Interviewer: The target is a nuclear transport factor 2 family protein from Mycobacterium: MPQTAADPPKSDEDQIREVLSGVVEAYNNADFNKYVSYFCPSERSGLGDVSQLRQNRSDTGRLSFDDISIDVTGDTAKVTATATVENEDEPDTQTVDFVKEDGRWMMLLFEDKCSA

The starting nanobody, numbered sequentially along its chain, is: EVQLVESGGGLVQPGGSLRLSCAASGFTHSYYAMSWVRQAPGKGLEWIGRINNLAIIIYNPSLKSLVTISRDNSKNTLYLQMNSLRAEDTATYYCARNDDDDSRSSDFDADYWGQGTTVTVSS

Here is the predicted structure of the unmutated complex.
């Protein structure tokens, strides 16, 4: 068996899938500190507070992503996913940018640069 | 026949609160990025906040303690709750539909705008 003494590093795609799963879980639980940690530092000042996250979560119902497609180019990625929220009849497909900085993949939605 | 109709404006005392509504018709508002924007008399546009089609809301950091964006998807309606209002919050408030998922917080490149609702904060 060609195994090393340590597990191999996760692929960029696997790391991004974990971020997507984490942000969905944090959103669904209204866990503000975890939620904001999945976004680039430049994004975080605009994400509001826990009461605003709770309001948004209540408005949408539970969020899930399906049909996830990840296109990695170096330290950036484009992620296409179909988002479903409980309080809407039809899912919607969207593309989200990700940036890897300091070994972490993070979402970049509104700003030009990931670091603040 | 895309339409956005804001309502809920009026005269309010300093320290007061108002809830503005933006009723959308001709499209499903949760499929687009939607923004609240305001314009004080004699001033330029000031972005308040945006909700995108991934249910992510981002606020202008200088206004985020003043406002909360919410929505009722069953009524295709976006809301802006405003609290602790000051005289400088006097403005016409607009909702707007952004053309795509280009979500930069300062981007006023919207394809549809409402007519606006006026909020006057005065003692």
């Amino acid at each position: 068996m060609p195994q090393t003494a340590a597990d191999p590093p996760k692929s960029d795609e696997d790391q991004i899938r974990e971020v997507l799963s984490g942000v969905v879980e944090a959103y669904n639980n209204a866990d503000f500190n975890k939620y904001v940690s999945y976004f680039c530092p430049s994004e975080r000042s605009g994400l509001g507070d826990v009461s605003q996250l709770r309001q948004n979560r209540s408005d949408t119902g539970r969020l899930s992503f399906d049909d996830i497609s990840i296109d990695v180019t170096g330290d950036t990625a484009k992620v296409t996913a179909t988002a479903t929220v409980e309080n809407e009849d039809e899912p919607d497909t969207q593309t989200v940018d990700f940036v890897k900085e300091d070994g972490r993949w993070m979402m970049l939605l509104f700003e030009d640069k990931c670091s603040a | 026949e895309v339409q956005l109709v804001e309502s809920g404006g009026g005269l309010v005392q300093p320290g007061g609160s108002l809830r503005l509504s933006c009723a959308a018709s001709g499209f499903t508002h949760s499929y687009y990025a939607m923004s609240w924007v305001r314009q004080a008399p004699g001033k330029g546009l000031e972005w308040i906040g945006r909700i995108n089609n991934l249910a992510i809301i981002i606020y202008n950091p200088s206004l985020k303690s003043l406002v909360t964006i919410s929505r009722d998807n069953s009524k295709n309606t976006l809301y802006l709750q405003m609290n602790s209002l000051r005289a400088e919050d006097t403005a016409t408030y607009y909702c707007a539909r952004n053309d795509d998922d280009d979500s930069r917080s300062s981007d006023f490149d919207a394809d549809y705008w409402g007519q606006g609702t006026t909020v006057t904060v005065s003692s």

All structures and binding effects here are computed, not measured.

Is the binder's arginine 104 to leucine variant predicted to outperform the starting design, our first reference?

Designer: No, it underperforms. Arg104, in CDR3, rests against target Phe110. Leucine is shorter and uncharged, but the variant has no reliable pose to show which difference matters.

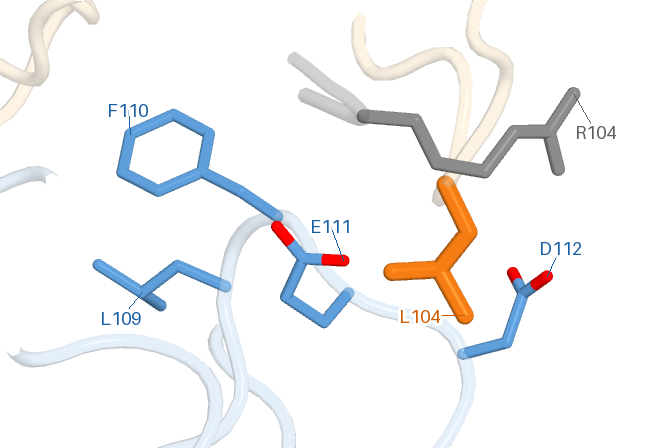
Arginine 104 to leucine, overlaid on the reference pose, with the old side chain gray, the new one orange and target Leu109 through Asp112 blue. Here and below, any dashes link polar atoms that lie close in one sampled model; only those that persist from model to model count as bonds in the text.

Interviewer: Before I order tyrosine 59 to threonine, is it expected to hurt binding?

Designer: Yes, badly. Tyr59, in CDR2, makes a backbone-to-backbone hydrogen bond with target Gly46 and lies against Gly48 and Gln52. The variant cannot be placed with confidence. Threonine could make the same backbone bond, so the missing ring is the likelier problem.

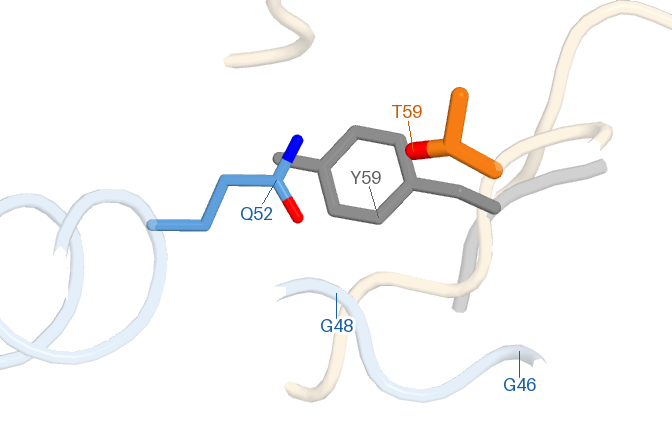
Tyrosine 59 to threonine beside target Gly46, Gly48 and Gln52.

Interviewer: Does the prediction class isoleucine 58 to arginine as affinity-enhancing, affinity-reducing or neutral?

Designer: Neutral, so the reference stays. In CDR2, Ile58 touches target Phe110. Arginine keeps that contact, reaches Gly46 and forms a salt bridge with Glu111, while binder Thr68 picks up target Gln55. The cost of pulling charges out of water may offset these gains.

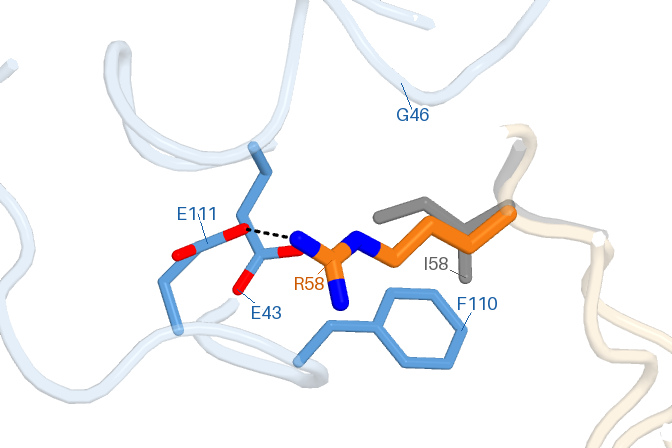
Isoleucine 58 to arginine among target Glu43, Gly46, Phe110 and Glu111.

Interviewer: Is it fair to say that isoleucine 57 to tryptophan beats the reference in modelled binding?

Designer: No, it falls far behind. Ile57, in CDR2, sits against Asn56 on a target helix. No dependable pose emerges with tryptophan, whose double ring may be too bulky there.

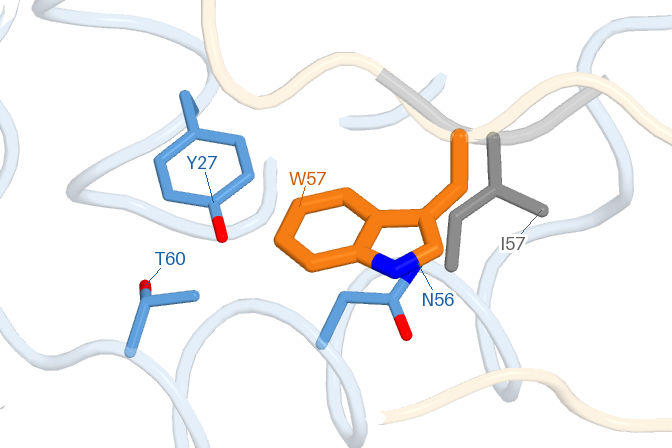
Isoleucine 57 to tryptophan near target Tyr27, Asn56 and Thr60.

Interviewer: Would tyrosine 59 to lysine hurt predicted binding?

Designer: Yes, severely, and the binder's placement becomes uncertain. Lysine is long, but a flexible, charged chain is probably a poor stand-in for a flat ring against target Gly48 and Gln52.

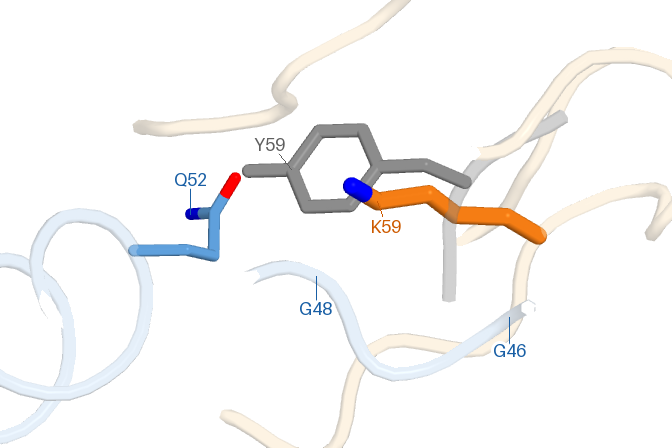
Tyrosine 59 to lysine beside target Gly46, Gly48 and Gln52.

Interviewer: How would you classify tyrosine 59 to serine?

Designer: Strongly affinity-reducing in the prediction, with no trustworthy pose. Serine keeps a hydroxyl, but is presumably too small to cover target Gly48 and Gln52 as tyrosine does.

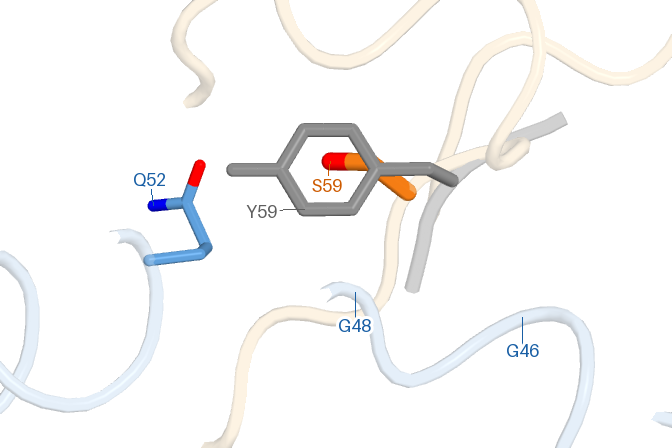
Tyrosine 59 to serine with target Gly46, Gly48 and Gln52.

Interviewer: Does isoleucine 56 to aspartate outperform the reference?

Designer: No, it is predicted to bind less well. Ile56, in CDR2, contacts the target's hydrophobic Phe39 and Leu109. The new contacts are uncertain, but burying a negative charge among such residues is likely to be costly.

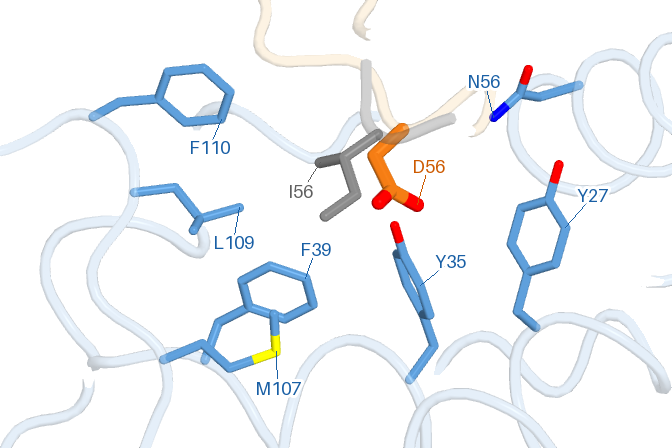
Isoleucine 56 to aspartate, overlaid on the reference pose, near target Tyr35, Phe39, Met107 and Leu109.

Interviewer: Before isoleucine 56 to tryptophan goes on the order sheet, does it hurt?

Designer: No, it helps predicted binding and becomes the reference. Tryptophan keeps target Phe39 and Leu109 and also reaches Val23, Tyr27, Tyr35, Leu63 and Met107, though binder Thr68 loses target Gln52. This suggests a hydrophobic pocket that isoleucine only partly fills.

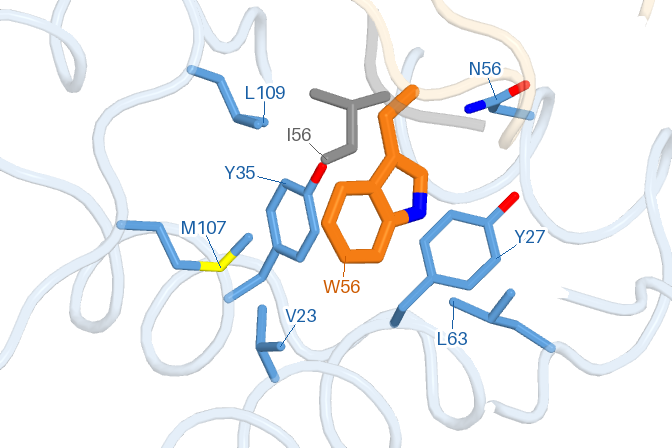
Isoleucine 56 to tryptophan among target Val23, Tyr27, Tyr35, Leu63, Met107 and Leu109.

Interviewer: Classify this combination: threonine 28 to alanine, serine 30 to tyrosine, tyrosine 31 to arginine and arginine 104 to methionine.

Designer: Neutral for predicted affinity, and not kept. In CDR1, position 28 has no stable contact either way, while 30 goes from grazing target Asp92 to resting on Glu88. Arg31 replaces a hydrogen bond to target Glu90 with salt bridges to Glu90 and Asp92. Position 104 gives up a salt bridge to target Asp97 and packing against Leu109, and now only skims Leu109 through Asp112. Gains and losses may cancel.

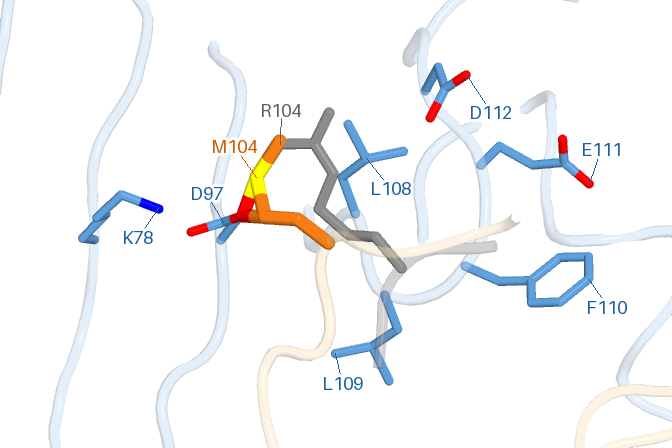
Arginine 104 to methionine near target Asp97 and Leu108 through Asp112.

Interviewer: Is tyrosine 59 to histidine expected to bind better than the reference?

Designer: No, far worse. Tyrosine holds target Gly46 through the backbone and touches Gln52, whereas the histidine variant has no reliable pose. A smaller, more polar ring is apparently not enough.

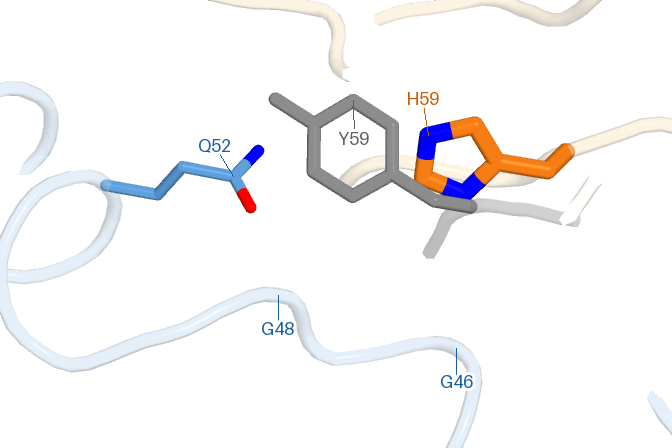
Tyrosine 59 to histidine beside target Gly46, Gly48 and Gln52.

Interviewer: Does modelled binding suffer with asparagine 53 to leucine?

Designer: No, it is essentially neutral, and Asn53 stays. This CDR2 residue touches target Gln94 and hydrogen-bonds to it. Leucine keeps only the packing, and binder Asn73 loses target Glu88. The hydrogen bond seems dispensable here.

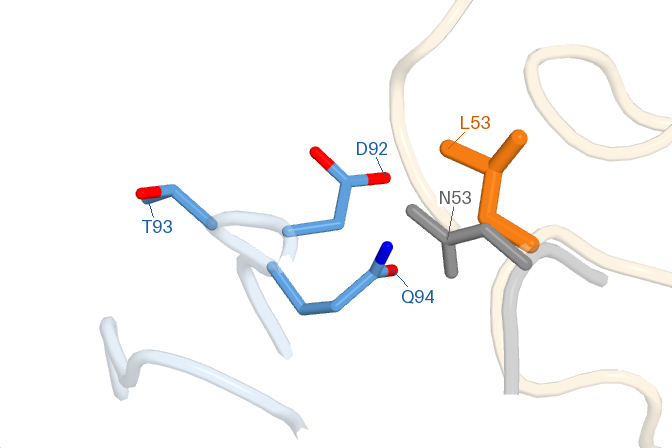
Asparagine 53 to leucine near target Asp92, Thr93 and Gln94.

Interviewer: Which class does isoleucine 58 to asparagine fall into?

Designer: Predicted neutral, so Ile58 stays. Asparagine loses target Gly46 but still meets Phe110. Together with the arginine result, that suggests a tolerant position.

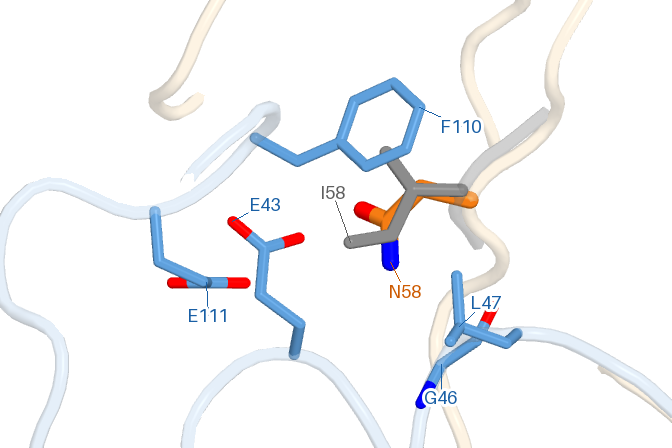
Isoleucine 58 to asparagine near target Gly46, Phe110 and Glu111.

Interviewer: Do serine 30 to aspartate, arginine 50 to proline, tyrosine 59 to methionine and aspartate 101 to glutamate together outperform the reference?

Designer: No, predicted binding is far worse, with no dependable pose. In the reference, Ser30 grazes target Asp92, Arg50 in CDR2 grazes target Phe110, and Asp101 in CDR3 has no stable partner. Losing tyrosine beside target Gly46 and Gln52 is a plausible cause, but proline could also distort the binder. The effects cannot be separated.

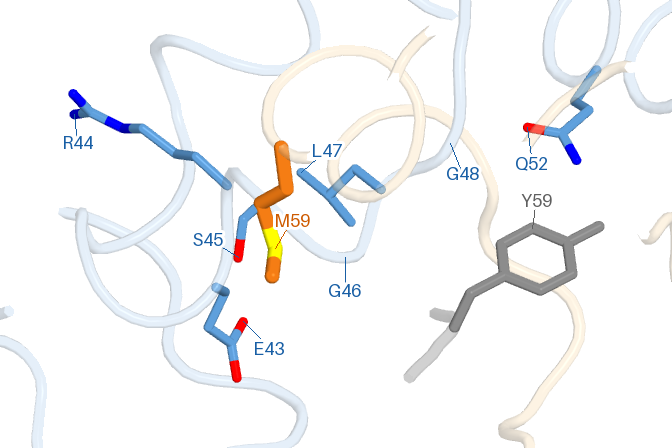
Tyrosine 59 to methionine, overlaid on the reference pose, near target Glu43 through Gly48 and Gln52.

Interviewer: If I order alanine 55 to tryptophan, should I expect binding to suffer?

Designer: No, it is predicted to help greatly, and this becomes the reference. Position 55, in CDR2, keeps its backbone hydrogen bond to target Asn56, and the ring adds Ala83, Val85, Glu88 and Asp92, probably covering surface alanine cannot reach. Binder Ser30 gains a hydrogen bond to target Glu88 as binder Arg71 loses its salt bridge there. Framework Thr68 and Ser70 also meet target Gln52 and Gln55, respectively.

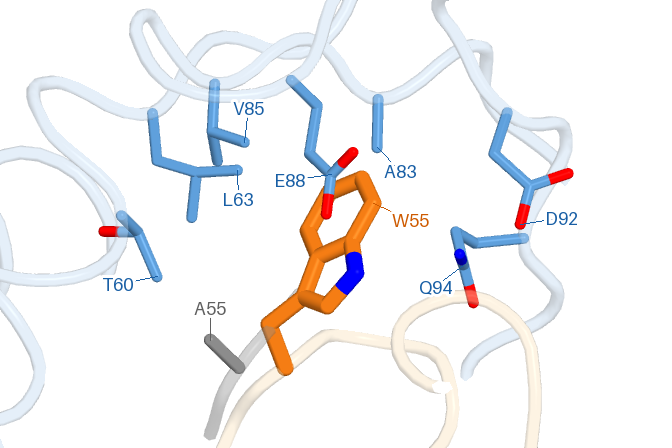
Alanine 55 to tryptophan among target Ala83, Val85, Glu88 and Asp92.

Interviewer: Classify serine 30 to isoleucine, arginine 50 to serine, aspartate 102 to phenylalanine and arginine 104 to histidine, taken together.

Designer: Affinity-reducing, by prediction. Ile30 touches target Glu88 without serine's hydrogen bond. His104 keeps target Phe110 and Glu111 and bonds to the Phe110 backbone, but loses arginine's salt bridge to Asp112. Position 50 loses its faint contact, and 102 in CDR3 has no steady one either way. Binder Trp55 and Asn73 also lose target Glu88 and Asn87, respectively. The lost polar contacts may matter, but no single substitution can be blamed.

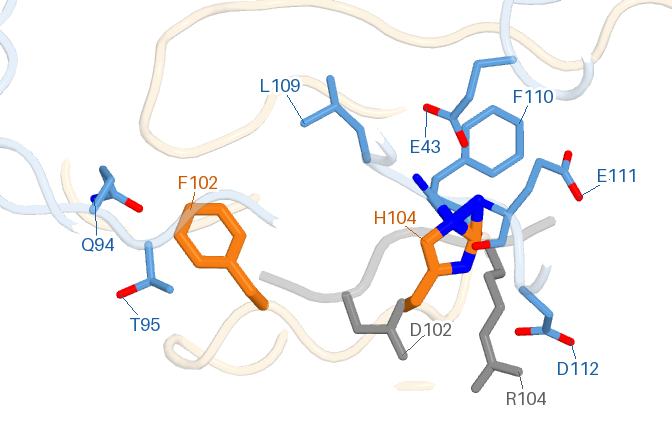
Arginine 104 to histidine and aspartate 102 to phenylalanine, with the old binder overlaid on the new pose, near target Gln94 and Leu109 through Asp112.

Interviewer: Is it correct that tyrosine 31 to phenylalanine outperforms the reference?

Designer: No, predicted binding is on par, and Tyr31 stays. Tyrosine bonds to the target's Glu90 backbone and touches Asp92, while phenylalanine simply rests against Glu90. Binder Leu54 shifts from target Phe65 and Gln94 to Ala83, Val85 and Glu88, and binder Asn52 loses target Phe110. The hydroxyl appears optional.

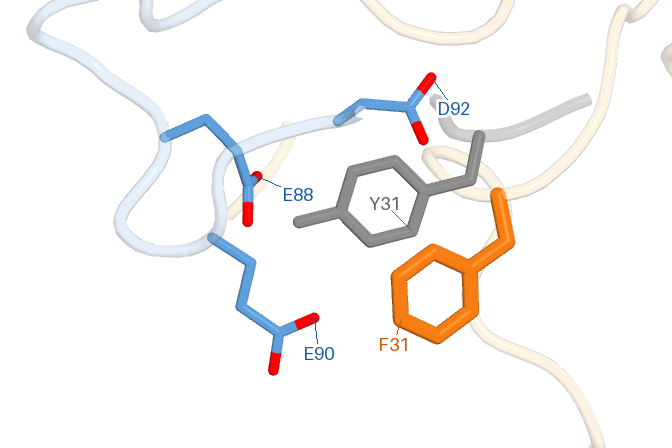
Tyrosine 31 to phenylalanine near target Glu88, Glu90 and Asp92.

Interviewer: Would it hurt to combine histidine 29 to arginine, tryptophan 55 to alanine, tryptophan 56 to isoleucine and isoleucine 58 to lysine?

Designer: Yes, modelled binding suffers greatly. Ala55 keeps only its backbone bond, and Ile56 reaches just target Phe39, Leu109 and Phe110. Lys58 adds salt bridges to target Glu43 and Glu111, Arg29 in CDR1 newly brushes target Glu88, and binder Asn73 loses its bond to target Asn87. Removing both large rings probably outweighs the added charge pairs.

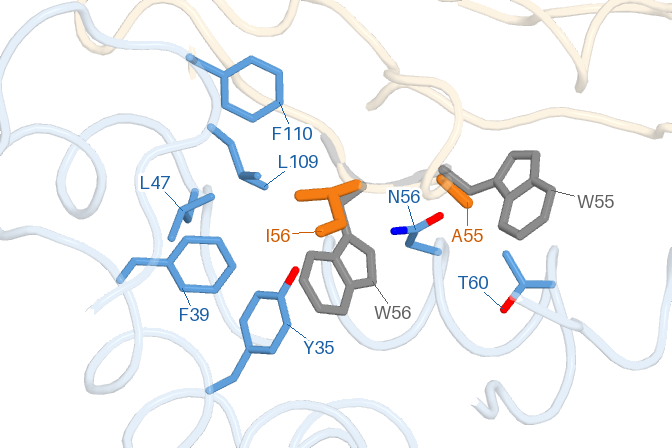
Tryptophan 56 to isoleucine and tryptophan 55 to alanine near target Tyr35, Phe39, Asn56, Leu109 and Phe110.

Interviewer: How do you classify tyrosine 32 to lysine, alanine 33 to tyrosine, tryptophan 55 to alanine and aspartate 107 to tyrosine as a set?

Designer: Affinity-enhancing in the prediction, and all four enter the reference. Positions 32, 33 and 107 start without stable contacts. In CDR1, Lys32 now forms a salt bridge with target Asp92, and Tyr33 hydrogen-bonds to target Gln94. In CDR3, Tyr107 grazes target Phe110, and Ser103 gains a bond to the target's Leu109 backbone. Ala55 keeps its backbone bond but loses the ring's packing, and binder Leu54 loses target Gln94. The new polar contacts may more than compensate, though the credit belongs to the set.

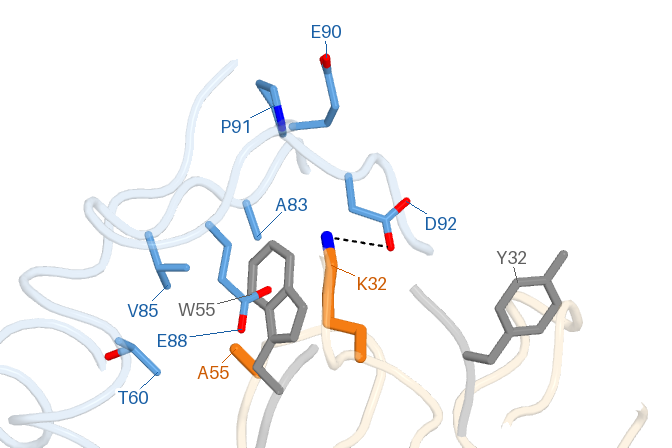
Tryptophan 55 to alanine and tyrosine 32 to lysine near target Ala83, Val85, Glu88 and Asp92.

Interviewer: On this background, does tyrosine 59 to lysine outperform the reference?

Designer: No, it is predicted to bind far worse and cannot be placed reliably. The reference's Tyr59 still meets target Gly46 and Gln52, and the gains elsewhere apparently cannot replace it.

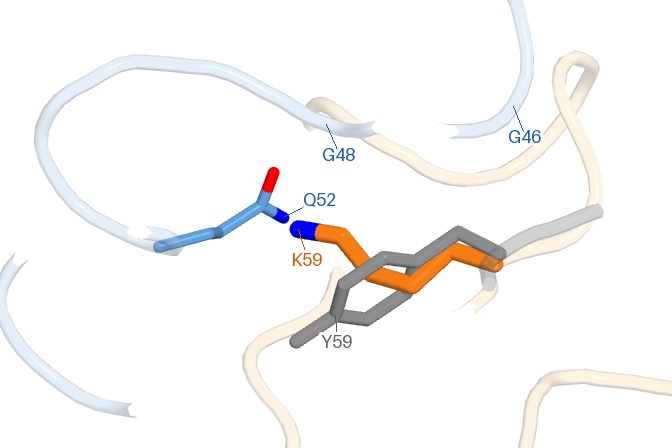
Tyrosine 59 to lysine, overlaid on the reference pose, beside target Gly46, Gly48 and Gln52.

Interviewer: Which design ranks best overall?

Designer: The one carrying tyrosine 32 to lysine, alanine 33 to tyrosine, isoleucine 56 to tryptophan and aspartate 107 to tyrosine. Its predicted binding is far better than the start's, and its interface is modelled with confidence. Its sequence is: EVQLVESGGGLVQPGGSLRLSCAASGFTHSYKYMSWVRQAPGKGLEWIGRINNLAWIIYNPSLKSLVTISRDNSKNTLYLQMNSLRAEDTATYYCARNDDDDSRSSYFDADYWGQGTTVTVSS

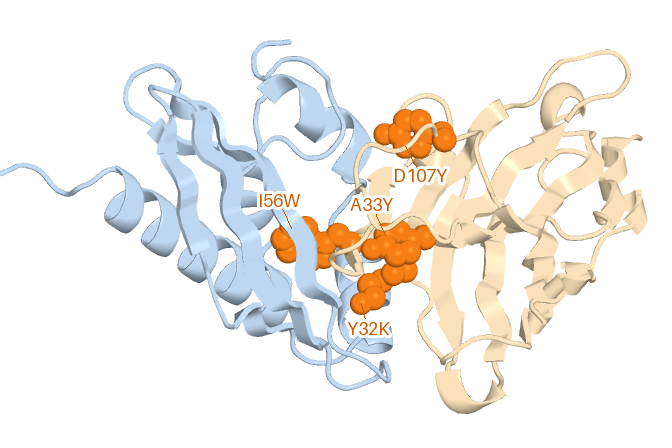
The whole final complex, with the target pale blue, the binder pale orange and side chains that differ from the start as orange spheres.

Interviewer: What does this target want from a binder?

Designer: The predictions favor an interface built around CDR2. Binder position 56 does best with a large hydrophobic ring, tryptophan, in the target pocket lined by Val23, Tyr35, Phe39, Leu63, Met107 and Leu109. Binder position 59 favors tyrosine over every alternative tried, beside target Gly46 and Gln52.

They also favor engaging the region around target Asp92, either with tryptophan at binder position 55 or with the set containing Lys32, Tyr33 and Tyr107. The two together are untested. Binder positions 31, 53 and 58 tolerate the changes tried, and an extra salt bridge does not guarantee a gain.

The predictions argue against replacing the binder's Tyr59, putting aspartate at 56, putting tryptophan at 57, or swapping Arg104 for leucine.